The target was a Caulobacter protein containing a MerR-type helix-turn-helix domain, a fold commonly found in bacterial transcription regulators.

Target sequence: MQAAALSKNNTAAPRFSLRSSELPIGVVAEQLGLTLRAIRHYEEMGLIACGRGPKNVRTLGQSARARLAAIADLKSLGLPISEIVDLLGEDGACPDRLKTRLRAQLEALDARRTAIAGYLSGL

Starting minibinder, 63 residues: MDEFEEAFKENPLLGLLGRIAYRRVRELEELARRGRVSRRTLRRYRARLDFYIEALRDWRRSQ

Computed backbone of the complex, before any changes:
Amino acid sequence: MQAAALSKNNTAAPRFSLRSSELPIGVVAEQLGLTLRAIRHYEEMGLIACGRGPKNVRTLGQSARARLAAIADLKSLGLPISEIVDLLGEDGACPDRLKTRLRAQLEALDARRTAIAGYLSGL
Amino acid sequence: MDEFEEAFKENPLLGLLGRIAYRRVRELEELARRGRVSRRTLRRYRARLDFYIEALRDWRRSQ
């Protein structure tokens, strides 16, 4: 069991209790660096499902939070949301499709790097 | 680490993204020690890793 290796700080290890909990959408937005508008947009697109807590506040369970983390990660790599929808869709547990798309993104980023370097060398 | 590798076989997307997030946090922790990355940035990526770990643990309980 390598769970201890994943919690390099002792203060982080107790957070992985066996109980799941819902978190308010605002807490999750702050933790992931997303806006509330973005998270609501992803719900409208069907990428995540929100629960409801006291005063009808949107909440996010563990599954929704992991999907949001995945969305944030893929966005940070430059993938447009429409492609993230395709990659994380209802049937989207295909690692080969993800790998293929990430290779294409790498090629696009390499092309952009080359173009920028060309501009820099012309200055 | 082994925990995400085990999940990769049965939940490949969660396992793959979790492994990437784990490695990224390890790298960001080192950069933060050198002052190259802000504590806010590190905290944000740790939160992403925590969400993957919680989801992995929840998935295992449902098996």

The site was mostly helical. It offered nonpolar surface at Val28 and Leu32, across Ala66, Ala69, Ala70 and Ala72, and at Leu74, Leu88, Pro95 and Leu98. Its polar residues included Gln31, Gln62, Arg65 and Asp73. All structures and outcomes described here were predicted by computation, and none was measured.

The starting binder engaged mainly through two helices. From helix 2, Pro12, Leu13, Leu16 and Leu17 met nonpolar target residues, while Arg24 paired with the target's Asp73. Helix 3 contributed a stripe running from Arg44 to Asp58, with Arg48, Phe51 and Tyr52 in the middle. Each mutant was made from the best design so far, the incumbent, and compared with it. Substitutions always refer to the binder.

The first mutant, L13M, replaced a helix 2 leucine that rested against the target's Leu88. It showed essentially unchanged predicted binding, so the starting design remained the incumbent. The binder shifted, Met13 met the target's Ala93, Cys94 and Leu98, and binder Leu17 left target Ala70. One set of nonpolar contacts had apparently been traded for another of similar worth.

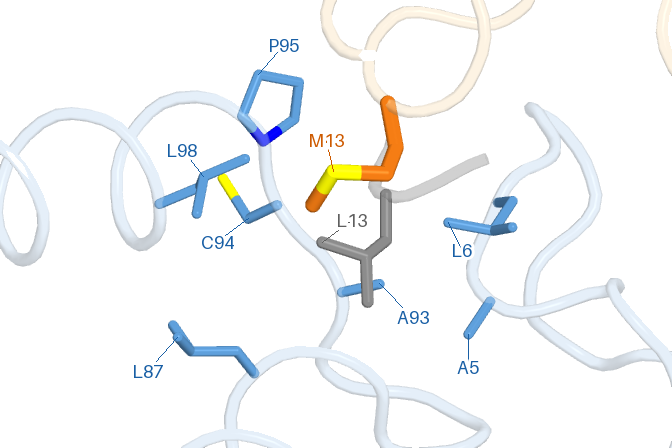
L13M near target residues including Ala93, Cys94, Pro95 and Leu98, with the old side chain gray, the new one orange and the target's residues blue. Here and below, any dashes link polar atoms that lie close in one sampled model; the text follows the consensus of the predictions, so the two can differ.

R44H changed a helix 3 arginine that lay against the target's Leu32 and Gly33. This mutant was expected to bind more strongly than the incumbent and took its place. His44 kept both contacts, although binder Glu54 stopped packing against target Gln62. The arginine had formed no salt bridge with the target, so a compact ring may have covered this uncharged spot more economically.

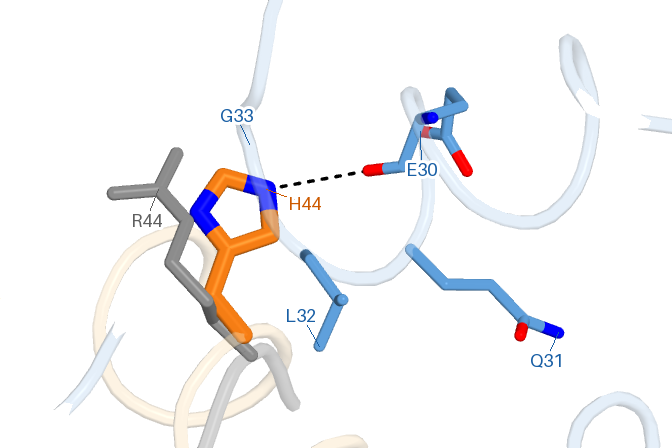
R44H beside the target's Gln31, Leu32 and Gly33.

In the incumbent, Leu13 only grazed the target's Leu88, Ala93, Pro95 and Leu98, and Leu17 sat on target Ala70. After L13M/L17F, the binder showed a large gain in predicted affinity, and both substitutions were carried forward. In a shifted pose, Met13 met the target's Ala66, Arg67 and Ala70, while Phe17 spanned its Ala70, Leu74 and Leu98. The larger ring plausibly filled this hydrophobic patch better. L13M alone had been neutral earlier, which pointed toward Phe17, but the two could have worked together.

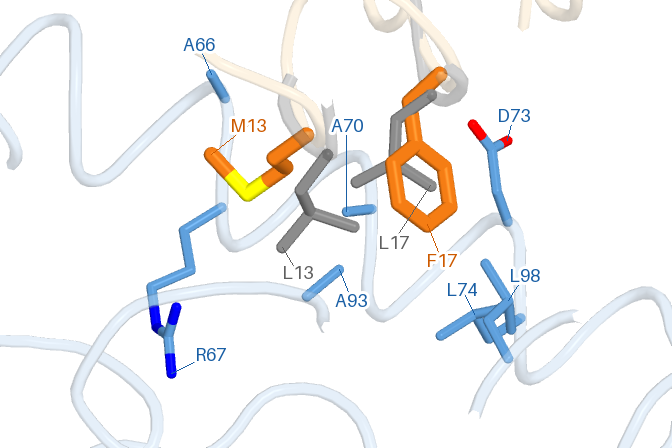
L13M/L17F near the target's Ala66, Arg67, Ala70, Leu74 and Leu98, with the old binder laid onto the new pose.

Y52H/D58E altered two helix 3 residues. Tyr52 had covered the target's Ala66, Ala69 and Ala70, hydrogen bonding to the backbone of the latter two and to Asp73, while binder Asp58 leaned on target Gln62. The mutant showed poorer predicted binding and was dropped. His52 still reached the target's Ala69, Ala70 and Asp73 but lost Ala66 and the backbone bonds, and Glu58 only brushed target Gln62. Histidine was probably too short to stand in for tyrosine, though either substitution could have contributed.

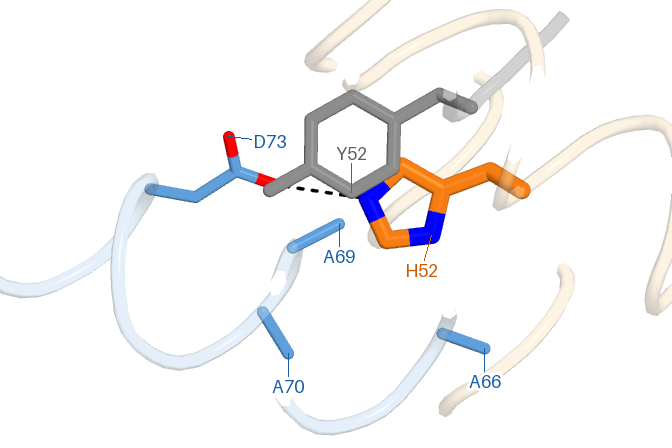
Y52H against the target's Ala66, Ala69, Ala70 and Asp73.

L49R replaced a helix 3 leucine with no lasting target contact. The mutant was expected to bind far more weakly than the incumbent. Arg49 did not engage the target either, yet binder Pro12 lost target Pro95 and binder His44 lost target Leu32 and Gly33, while Met13 and Phe17 picked up other contacts. Leu49 may have supported the binder's own core, where a charge would disturb the arrangement of the helices.

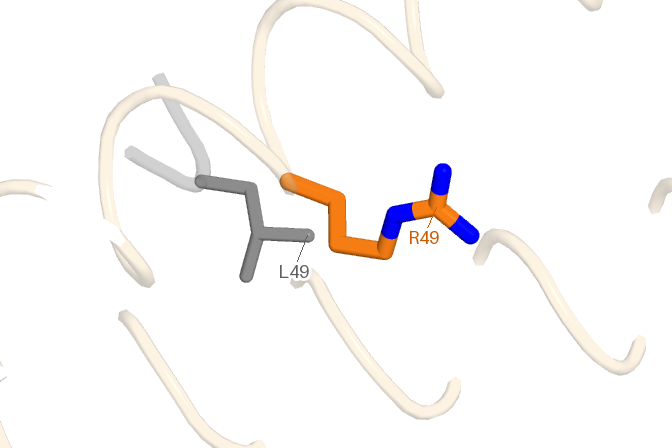
L49R, with no target residue close enough to be drawn.

Binder Glu54 touched the target's Gln62 and formed a salt bridge with its Arg65, while binder Ala55 skimmed target Gln62 and Ala66. After E54Q/A55Y, modelled affinity fell relative to the incumbent. Gln54 kept the packing but held Arg65 by a hydrogen bond, and Tyr55 spread over the target's Gln62, Ser63 and Ala66. The lost charge pair, the added bulk or both may have outweighed the extra contact.

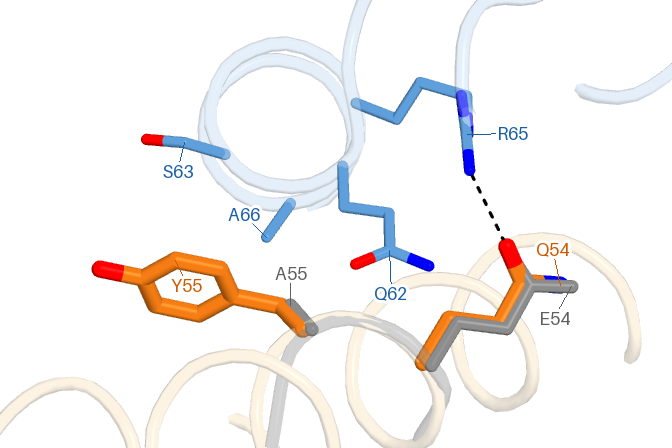
E54Q/A55Y beside the target's Gln62, Ser63, Arg65 and Ala66.

P12V replaced the proline at the start of helix 2, which lay against the target's Pro95. This mutant showed poorer computed binding. Val12 touched both Ala93 and Pro95 of the target, while binder Asp58 lost target Gln62. The local contacts did not explain the decline, but proline's rigid backbone may have helped position the helix.

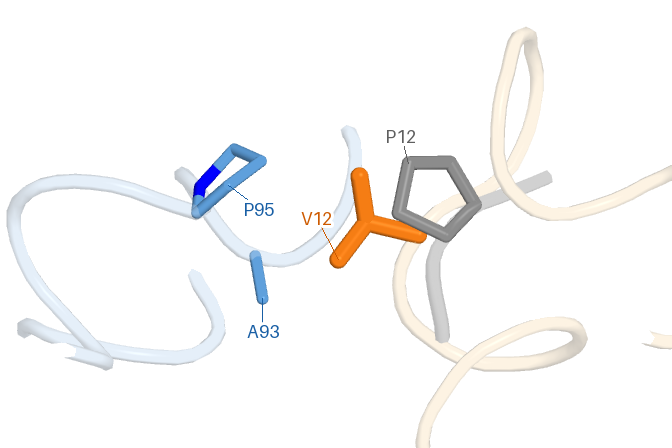
P12V next to the target's Ala93 and Pro95.

A47Y/E54D/A55G changed three helix 3 residues. On the target, Ala47 had touched Gln31, Glu54 had engaged Gln62 and Arg65, and Ala55 had only approached Gln62 and Ala66. The mutant was expected to bind more strongly and became the incumbent. Each new residue kept its predecessor's partners, and Asp54, unlike the earlier glutamine, preserved the salt bridge. Elsewhere, binder Arg24 regained its salt bridge to target Asp73, and binder Arg61 gained a hydrogen bond to target Gln62. A subtly better seating may have helped, but no single substitution could be credited.

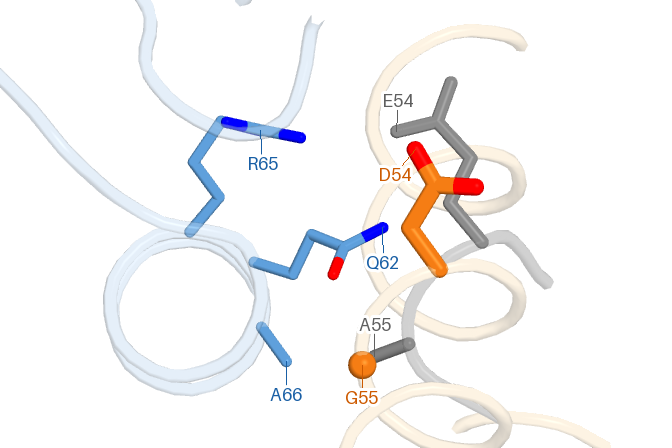
E54D/A55G near the target's Gln62, Arg65 and Ala66.

Binder Pro12, Arg24 and His44 now engaged the target's Pro95, Asp73 and Leu32, respectively. After P12K/R24S/H44Y, the binder showed a large loss in predicted affinity. Lys12 made only glancing contact with target Asp91 and Ala93, Ser24 had no stable partner, and Tyr44 covered target Gln31, Leu32 and Gly33. Losing both the proline packing and the salt bridge probably outweighed anything tyrosine added.

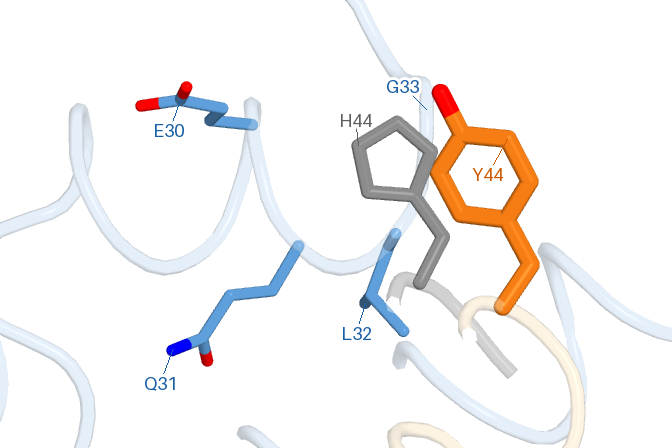
H44Y beside the target's Gln31, Leu32 and Gly33.

L16F/D58L replaced Leu16, at the fringe of target Leu98, and Asp58, which rested on target Gln62. The mutant showed poorer predicted binding. Phe16 settled against Leu98 and Leu58 stayed on Gln62, but binder Arg61 lost its hydrogen bond to that glutamine. A polar residue may suit position 58 better, though the two effects were not separated.

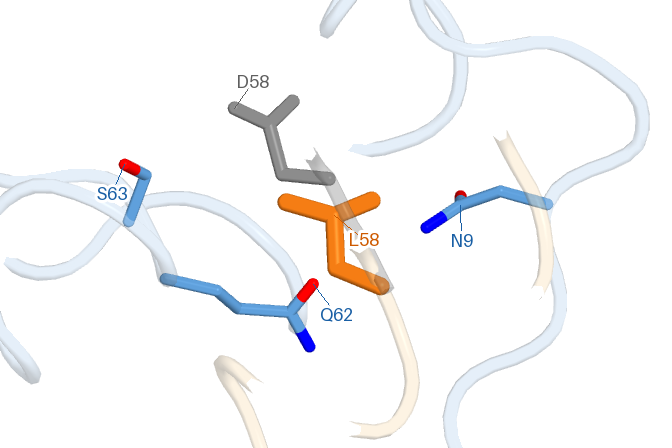
D58L near the target's Asn9, Gln62 and Ser63.

N11D changed a loop asparagine just before helix 2 that had no persistent contact with the target. The mutant was expected to bind far more weakly than the incumbent. Asp11 found no partner either, but the pose moved, separating binder Pro12 from target Pro95 and breaking the salt bridge from binder Arg24 to target Asp73. The new charge may have altered how the loop presented helix 2.

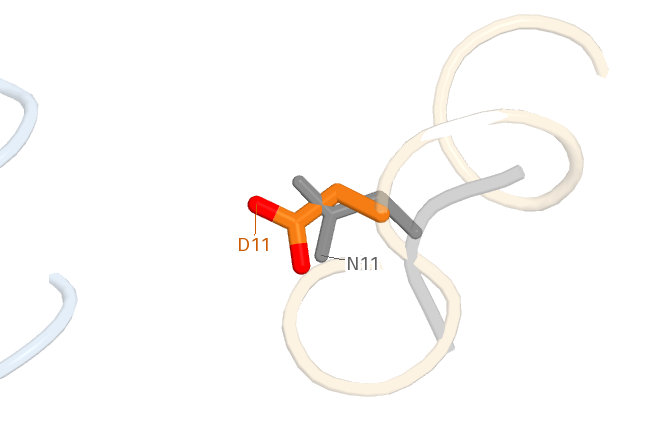
N11D, with no target residue near enough to appear.

Binder Met13 by now only brushed target Ala70 and Leu88, His44 lay on target Leu32, and Gly55 skimmed target Gln62 and Ala66. After M13F/H44R/G55A, predicted affinity was about level with the incumbent, which was retained. Phe13 reached the target's Ala66, Arg67, Ala70, Leu88 and Ala93, Arg44 its Leu32 and Gly33, and Ala55 its Gln62. Binder Asp54 and Arg61, however, both let go of Gln62. Gains and losses may have cancelled.

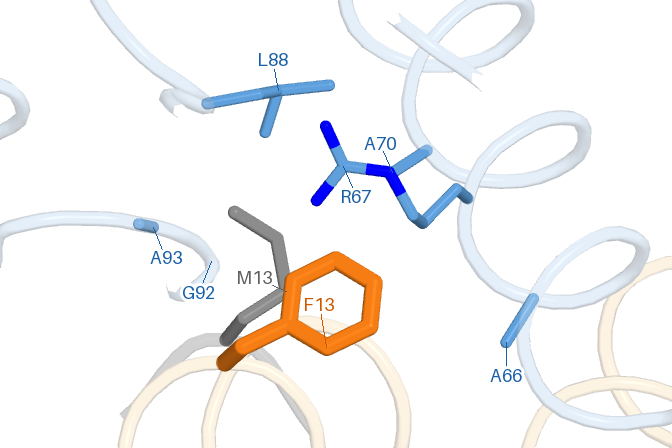
M13F among the target's Ala66, Arg67, Ala70, Leu88 and Ala93.

L28V shortened a helix 2 leucine that had no regular partner on the target. The mutant showed poorer modelled binding. Val28 also stayed out of the interface, but binder Arg24 lost its salt bridge to target Asp73. Valine is branched near the backbone and favors helices less than leucine, so it may have unsettled the turn carrying Arg24.

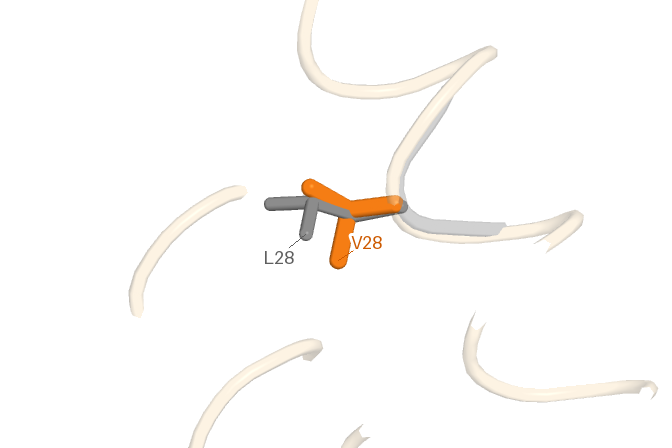
L28V, with the old binder laid onto the new pose and no target residue close enough to be drawn.

F17S/R48K/R61P replaced three interface residues. Phe17 had covered the target's Ala70, Leu74 and Leu98, Arg48 had lain along its Leu32 and Ala72 while pairing with Asp73, and Arg61 had hydrogen bonded to its Gln62. The mutant was expected to bind far more weakly than the incumbent. It could not be placed reliably on the target, so its contacts were unknown. Removing the aromatic ring, changing the charged group or putting proline in a helix could each have done harm.

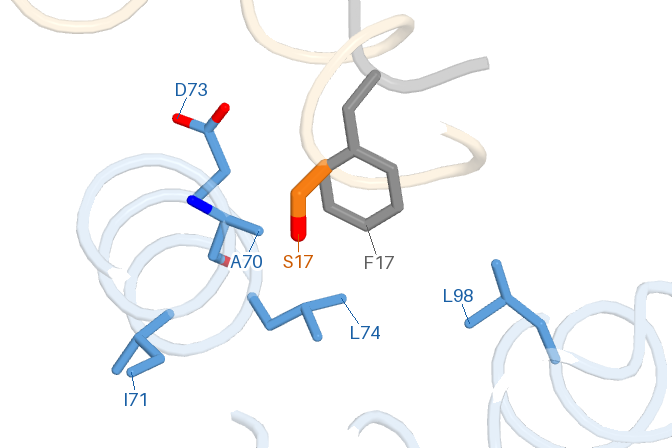
F17S near the target's Ala70, Leu74 and Leu98, with the mutant laid onto the earlier design's pose.

F17Y added a hydroxyl to the ring that sat on the target's Ala70, Leu74 and Leu98. After this substitution, the binder lost predicted affinity relative to the incumbent. Tyr17 kept those partners and also reached target Leu88 and Ala93. A hydroxyl is costly to bury without a hydrogen bond partner, which may explain why broader contact did not help.

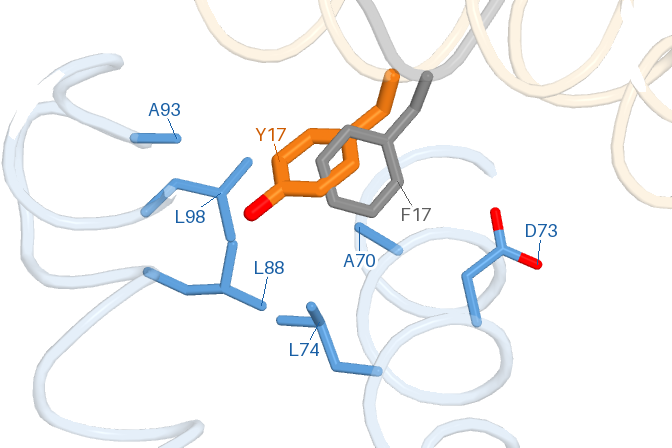
F17Y among the target's Ala70, Leu74, Leu88, Ala93 and Leu98.

R24T replaced the helix 2 arginine paired with the target's Asp73. The mutant showed far poorer predicted binding. Thr24 made no lasting contact, the binder shifted, and its His44 left target Leu32. This single substitution suggested that the long, charged side chain helped anchor the pose, consistent with the earlier mutant containing R24S.

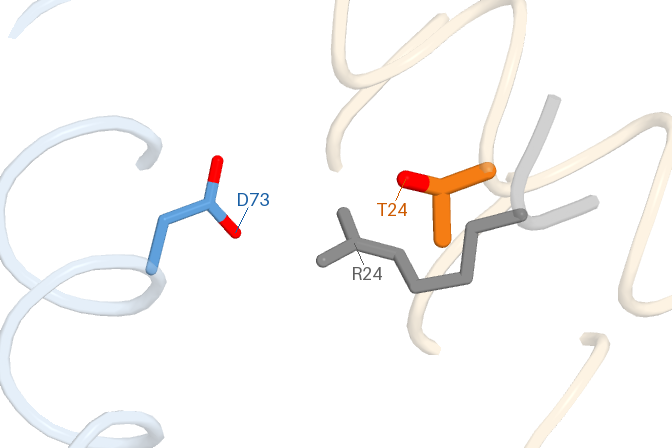
R24T opposite the target's Asp73.

The best design overall was the incumbent established by A47Y/E54D/A55G. It carried L13M/L17F/R44H/A47Y/E54D/A55G relative to the start, was predicted to bind far better, and had a confidently modelled interface.

Final sequence: MDEFEEAFKENPMLGLFGRIAYRRVRELEELARRGRVSRRTLRHYRYRLDFYIDGLRDWRRSQ

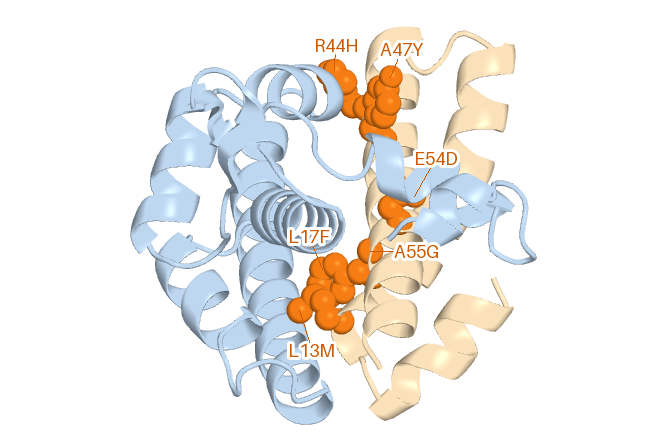
The final complex, with the target pale blue, the binder pale orange and the side chains that differ from the start shown as orange spheres.

Taken together, the predictions favored a nonpolar aromatic ring at binder position 17, over the target's Ala70, Leu74 and Leu98, and proline at position 12 against its Pro95. They favored surrounding target Asp73 with arginines at binder positions 24 and 48 and tyrosine at 52, with the clearest evidence for Arg24. Binder Phe51, never varied, covered the target's Val28, Gln31, Leu32, Arg65 and Ala69, with binder His44 and Tyr47 alongside on target Leu32 and Gln31. Near the target's Arg65 and Gln62, the preferred design had an acidic residue at 54 and polar residues at 58 and 61, although these were only tested in combinations. Position 13 tolerated several hydrophobic side chains.

The predictions disfavored a hydroxyl at position 17, a short side chain at 24, and the substitutions tried at Asn11, Leu28 and Leu49, which lay outside the interface but probably helped hold the binder in shape.